# Reading the Binding Surface of a Nucleoside Deaminase

A methionine sits in the middle of this site, on a helix flanked by charged side chains and next to an open strand edge. The target is a nucleoside deaminase from Bacteroidota, possibly one domain of it, and the binder is a 71-residue miniprotein.

Target: MDRSALEQHETYMRICIDLAKMAKQRGDSPVGSIIVQNGSIIGKGIEGGKTHKDITFHAEIEAIREATRHLGKQDLSDCILYTTHEPCIMCSYMIRHTKFHSL

Starting binder: QEVITLEYIGRKLKEEAEKNIKRAKKRGKDVKKTEKEIKEVLKFMRKVRGKDPEAYFKGIKMLVKLIEELQ

In silico complex, binder last:
Amino acid sequence: MDRSALEQHETYMRICIDLAKMAKQRGDSPVGSIIVQNGSIIGKGIEGGKTHKDITFHAEIEAIREATRHLGKQDLSDCILYTTHEPCIMCSYMIRHTKFHSL
Amino acid sequence: QEVITLEYIGRKLKEEAEKNIKRAKKRGKDVKKTEKEIKEVLKFMRKVRGKDPEAYFKGIKMLVKLIEELQ
Repeated sequence: MDRSALEQHETYMRICIDLAKMAKQRGDSPVGSIIVQNGSIIGKGIEGGKTHKDITFHAEIEAIREATRHLGKQDLSDCILYTTHEPCIMCSYMIRHTKFHSL
Repeated sequence: QEVITLEYIGRKLKEEAEKNIKRAKKRGKDVKKTEKEIKEVLKFMRKVRGKDPEAYFKGIKMLVKLIEELQ
């Protein structure tokens, strides 16, 4: 991994960590996610399964919902997903369908 | 499809640390102290993995600095 990519990842991951703190503060697992397109954050997600009493309310899914609403499309192949924790099977399936950019 | 997670970054930094330790040894640099510190940080990161993302991220930042010392 080159240094400029590492610096980019550190910057965006700090934002995910801040979102994860918000989840923890309200009693949810400390998971935060963002979606980046061309240097712009177009989706943010805060884990909310316990807060919203919804087992599908994962940070990754919420970030994807925001990004697809923003772009008006489901294809996120020019985007990068950042998240604090490894996605579960449910989130991994949704990530696959949105075709996120591989590094 | 790749997602950037804390663990992904940690794995890539571990790989980079191992590569840089070997490179520094070939240059004749004494790496014993730095190599020990890297191992301690990796052990700490493993303890907090999946539990404390802020602590894990602090470990990432410590690894970056230690890898720079090898260069």

Every structure and binding effect here is computed, not measured. Each candidate is compared with the parent sequence, the best design so far. Mutations always refer to the binder.

## The strand edge and its neighboring helices

Problem: What does Q1Y/E7Y/P53S do to predicted binding? Binder Q1 grazes the target, E7 lies against the like-charged target E86, and P53 rests on target P30 and T84.

Solution: It weakens it greatly. Y1 gains contacts around target S77 and K99, and Y7 meets H85, but S53 barely reaches the surface and binder T5 loses its hydrogen bond to E86. Gains at the tip apparently cannot offset disruption elsewhere.

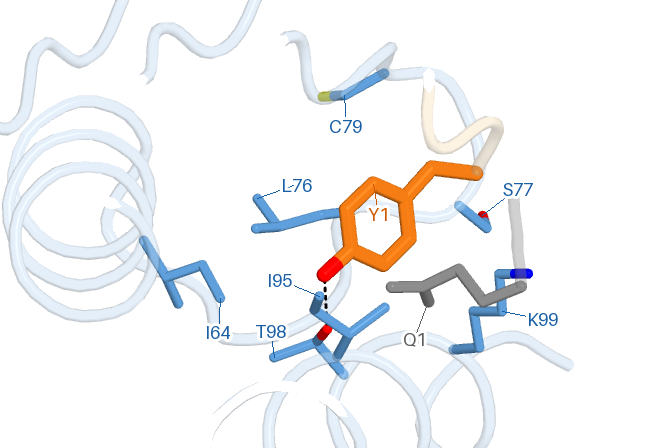
Q1Y near target S77, I95 and K99, with the old binder laid onto the new pose; old side chains are gray, new ones orange and target residues blue. In every panel, a dashed line is a polar contact in that particular model; the text counts only contacts that most of the models share.

Problem: In short, what is the expected effect of Q1E/L6E/P53Q/E54L? Binder Q1 is peripheral, L6 packs against target M13 and T84, P53 against P30 and T84, and E54 forms a salt bridge with K21.

Solution: Binding is expected to diminish sharply. Q53 adds hydrogen bonds, but L54 loses the bridge and E6 keeps only target M13. A carboxylate against that greasy side chain is a plausible cost.

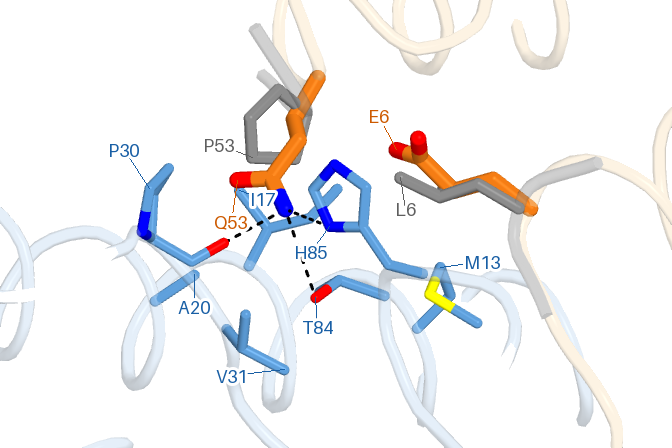
P53Q and L6E near target M13, P30, T84 and H85.

Problem: Can I order E2L/I4Y/E16V without worrying about losing binding? Binder E2 and E16 only brush the target. I4 touches target H9 and Y82 and pairs its backbone with L81 and T83.

Solution: Yes, predicted binding holds steady, though the parent sequence stays. Y4 keeps the pairing and adds target I80, while L2 bonds to the L81 backbone. Strand pairing uses main-chain atoms, which may explain the tolerance.

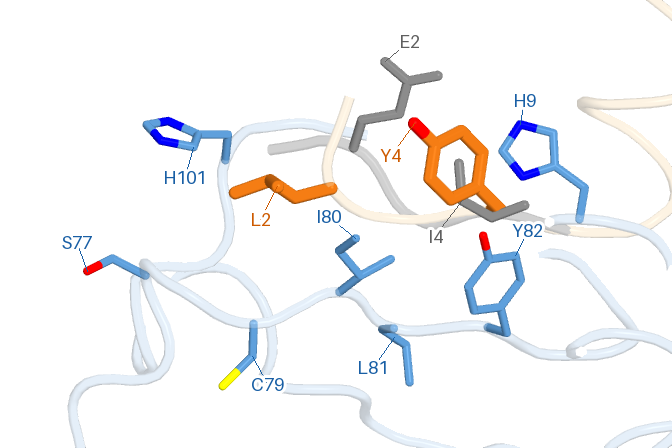
I4Y and E2L near target H9, I80, L81 and Y82.

Problem: E2R/L13F/G50V/P53Q is a better binder than the parent sequence: agree or disagree? Binder E2 and G50 skim the target, L13 touches target L6, and P53 touches P30 and T84.

Solution: Disagree; it is modelled as about equal and is not kept. R2 reaches target L81 and F100, F13 retains L6, and V50 makes no lasting contact. Q53 still touches T84 and bonds to the P30 backbone, perhaps standing in for proline.

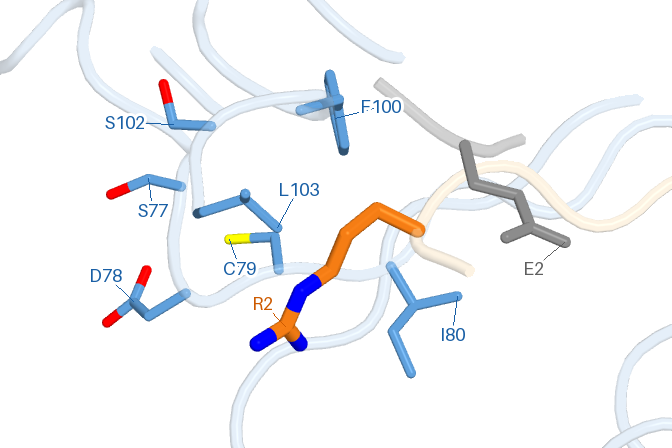
E2R near target S77, D78 and F100.

Problem: Is binding lost with E2L/I9K/I60F? Binder I9 packs against target H9 and M13, while E2 and I60 hardly engage.

Solution: Yes, predicted binding declines steeply. K9 gives up the packing, F60 finds no steady partner, and binder K12 and L13 lose their contacts. E2L was tolerated earlier, so suspicion falls on the charge at position 9 or the bulk at 60.

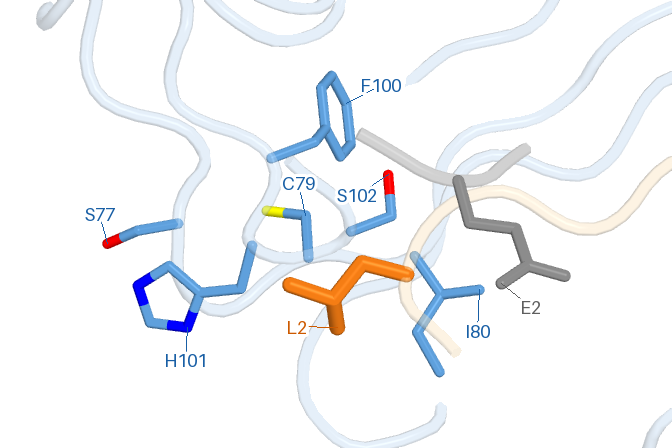
E2L near target F100, H101 and S102, with the old binder laid onto the new pose.

Problem: What does E2R/I9T/R11H do to predicted binding? Binder E2 grazes target F100, I9 sits on H9 and M13, and R11 barely reaches E86.

Solution: It weakens it greatly. R2 bonds to the target backbone at S77 and L81, but T9 leaves its packing partners and H11 has no stable contact. Again, a more polar residue at position 9 is a likely liability.

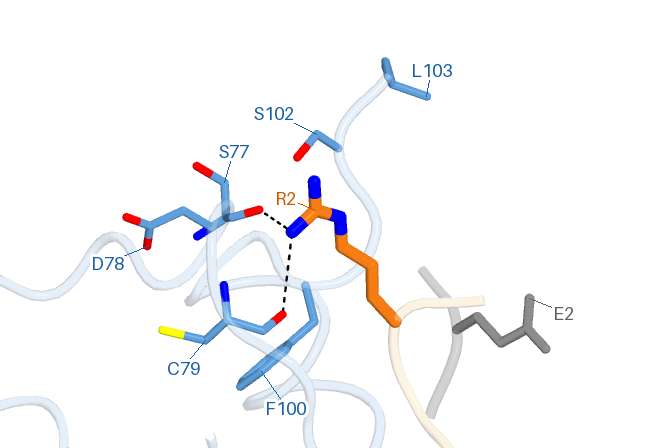
E2R near target S77, C79 and F100.

## The face of the target helix

Problem: Briefly, what should we expect from Q1F/E7R/F57L? Binder Q1 barely touches, E7 adjoins target E86, and F57 spans target E10, M13, R14 and I17.

Solution: Binding is expected to diminish. F1 packs extensively, including against target L76 and I95, and R7 removes the like-charge pairing. But L57 keeps only I17, suggesting that leucine cannot cover what the aromatic ring does.

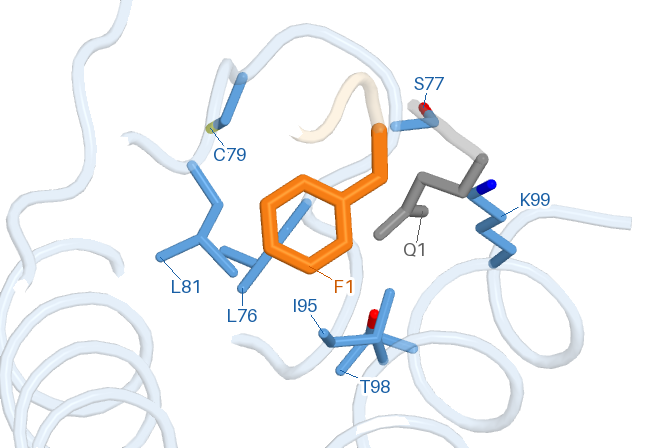
Q1F near target L76, L81 and I95, with the old binder laid onto the new pose.

Problem: Can I order E2I/L6N/P53E without risking binding? Binder E2 is marginal, while L6 and P53 share target T84 and also touch M13 and P30, respectively.

Solution: No, predicted binding drops. I2 stays marginal, N6 keeps only target M13, and E53 moves to H85. Both residues let go of T84, and losing that nonpolar cover may be the cause.

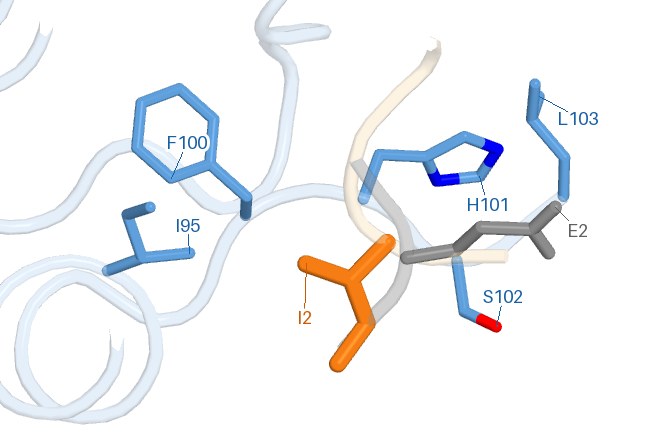
E2I near target I95, F100 and H101.

Problem: L6A/K12E/F57E beats the parent sequence: agree or disagree? Binder L6 and F57 both pack against target M13, and K12 touches M1.

Solution: Disagree; it is predicted to bind worse. E12 adds target L6, but A6 loses T84, and E57 loses E10 and M13. Thinning the hydrophobic cover around M13 probably outweighs the gain.

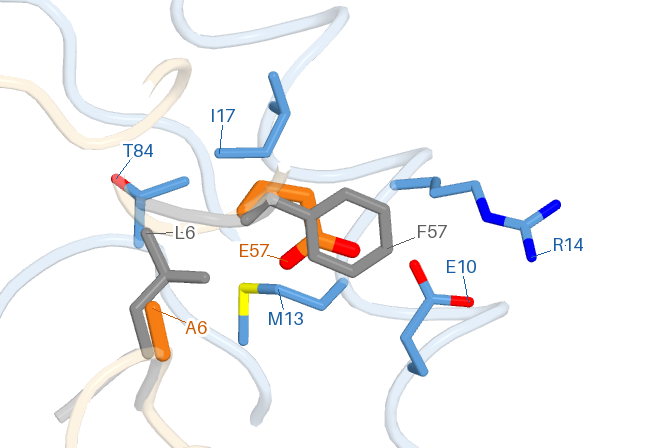
F57E and L6A near target M13, R14, I17 and T84.

## The charged rim

Problem: Is binding lost with E2R/K61Q/V64A? Binder E2 skims target F100, K61 sits near the like-charged R14, and V64 brushes L6 and E10.

Solution: No, predicted binding improves, and this becomes the parent sequence. R2 pairs with the target L81 backbone and packs on F100, Q61 removes the like-charge pairing, and A64 stays peripheral. E2R has appeared before without a gain, so relief near R14 may matter, though no mutation is isolated.

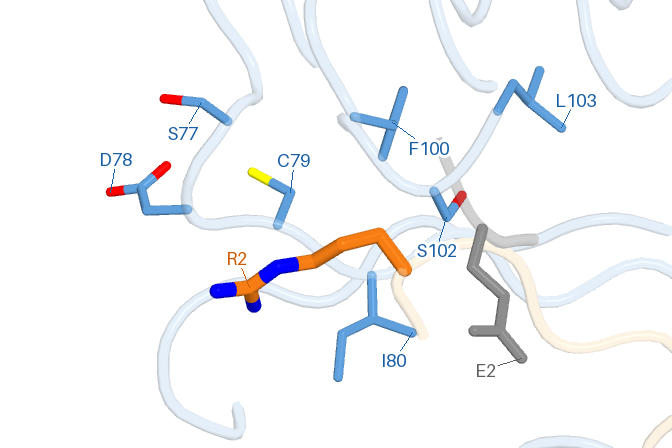
E2R near target S77, I80 and F100.

Problem: What does T5S/F44D/M62R/E68D do to predicted binding? Binder T5 hydrogen-bonds to target E86, E68 packs against and bridges R3, and F44 and M62 have no steady target contact.

Solution: It strengthens it, and all four mutations carry forward. S5 releases target E86, D68 keeps its bridge, and D44 and R62 stay off the interface. Binder L6 gains a backbone bond to target T83, and E7 bonds to H85. The strand may seat better, but the credit cannot be divided.

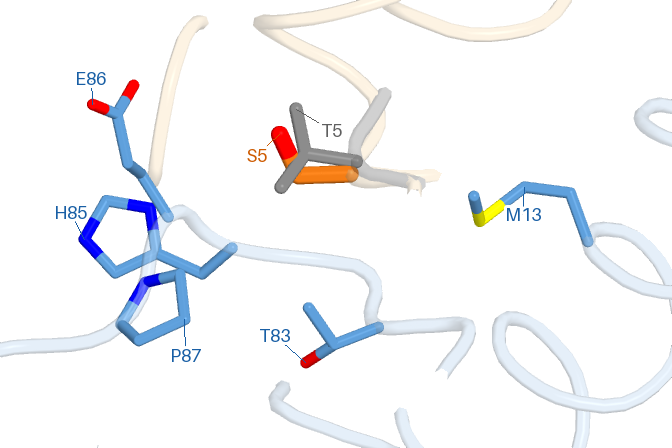
T5S near target T83, H85 and E86.

Problem: In a sentence, what is the expected effect of I4V/L6M/P53A/A64V? Binder I4 touches target H9 and Y82, L6 touches M13 and T84, P53 touches P30 and T84, and A64 grazes R3 and L6.

Solution: Binding is expected to diminish. V4 keeps its contacts, M6 adds target I17, A53 trades P30 for I17, and V64 packs more closely. The contacts do not readily explain the decline.

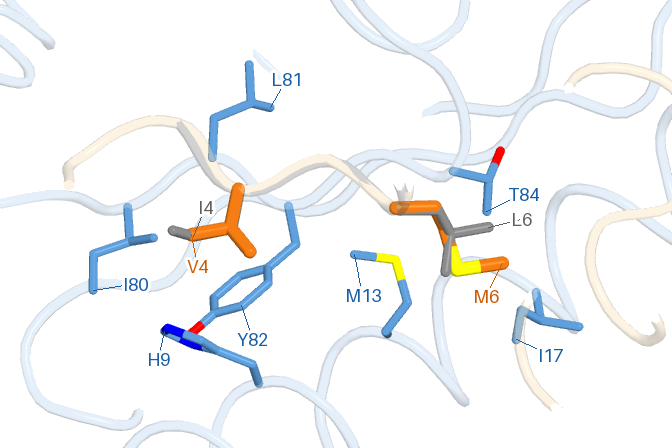
I4V and L6M near target H9, M13, I17 and Y82.

Problem: Can I order R2E/Q61K/A64R/D68K without losing binding? Binder R2 engages target S77, L81 and F100, Q61 and A64 barely touch, and D68 bridges R3.

Solution: No, predicted binding drops. E2 keeps only the L81 bond, and K61 has no lasting contact. R64 bridges target E7 and E10, but both it and K68 crowd target R3 with positive charge, and binder E16 loses its bridge there. Repulsion is a likely contributor.

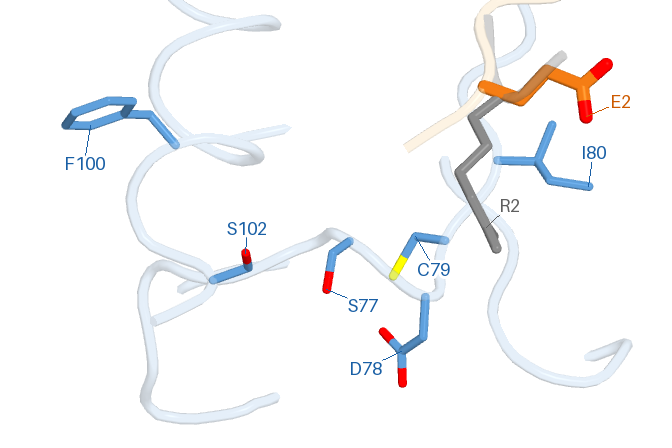
R2E near target S77, D78 and F100.

## The histidine loop and the binder's first helix

Problem: E7S/P53F/Q61N improves on the parent sequence: agree or disagree? Binder E7 packs against and bonds to target H85 and E86, P53 rests on P30 and T84, and Q61 grazes E10.

Solution: Disagree; it is predicted to bind far worse. S7 bonds only to target E86, F53 shifts to I17 and H85, and N61 stays marginal. Binder L6 loses T83 and T84, so the large ring may be prying this region apart.

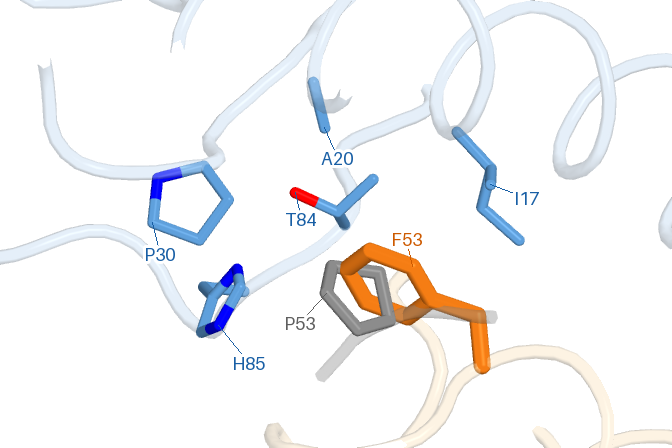
P53F near target I17, P30, T84 and H85.

Problem: Is binding lost with E7P/I9L/V41T? Binder E7 engages target H85 and E86, I9 now only brushes M1, L6, H9 and M13, and V41 has no steady target contact.

Solution: No, predicted binding is preserved, and the parent sequence stays. P7 still packs on target H85, L9 packs on M1 and H9, and T41 stays clear. Proline often suits the start of a helix, and leucine keeps position 9 hydrophobic, which may explain the tie.

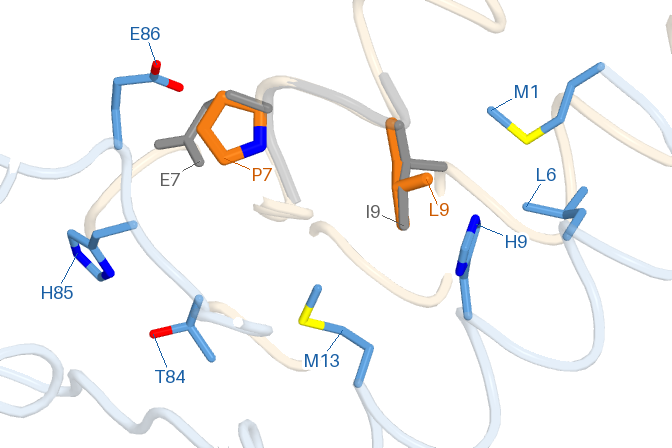
E7P and I9L near target M1, H9, H85 and E86.

Problem: What does V3K/L6F/I9R/E54D do to predicted binding? Binder V3 touches target L81, L6 sits on M13 and T84, I9 grazes H9, and E54 bridges R14 and K21.

Solution: It weakens it greatly, and no reliable pose emerges. New contacts therefore cannot be read, though replacing two hydrophobic residues with charged ones is a plausible cause.

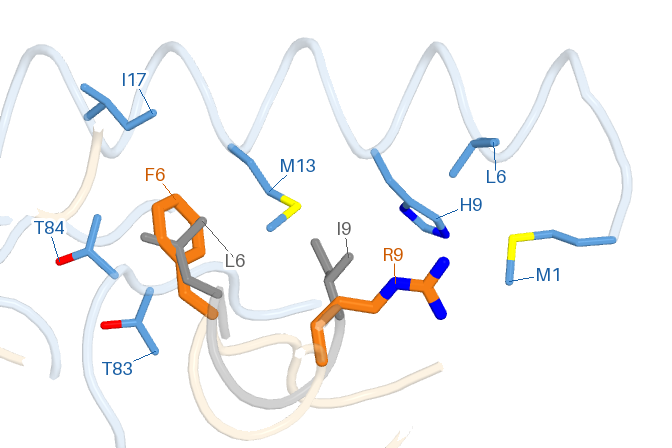
L6F and I9R near target H9, M13 and T84.

## What this target wants

The best design carries E2R/T5S/F44D/K61Q/M62R/V64A/E68D. It is predicted to bind far better than the start, with a confidently modelled interface.

Final binder: QRVISLEYIGRKLKEEAEKNIKRAKKRGKDVKKTEKEIKEVLKDMRKVRGKDPEAYFKGIQRLAKLIDELQ

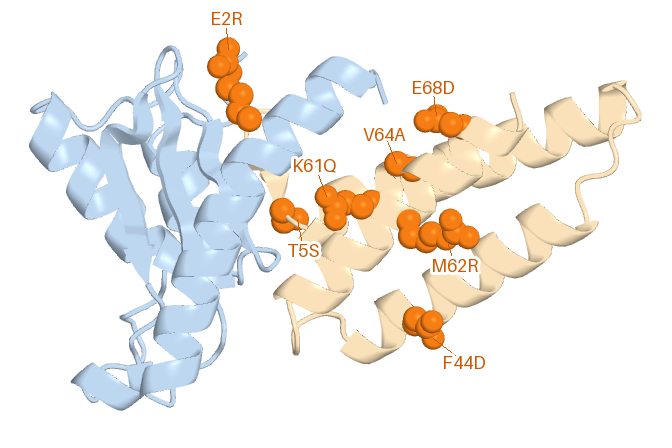
The final complex, with the target pale blue, the binder pale orange and side chains that differ from the start as orange spheres.

The predictions favor a binder strand whose backbone pairs with target L81 and T83 through positions 2, 4 and 6. Beside it, they favor leucine at 6 and phenylalanine at 57 to cover target M13, and a hydrophobic residue at 9. Proline at 53 suits target P30 and T84, although one glutamine candidate holds level.

Around the rim, the favored binder has acids at 16 and 68 for target R3, glutamate at 54 for R14 and K21, and neutral glutamine at 61. Arginine at 2 reaches target F100, arginine at 11 bridges E86, and glutamate or proline at 7 meets H85.

The predictions argue against polar residues at binder positions 6 and 9, shrinking 57, an aromatic ring at 53, and positive charge near target R3. Extra contacts at position 1 never rescue a candidate. Because mutations always arrive in groups, each of these preferences remains an inference.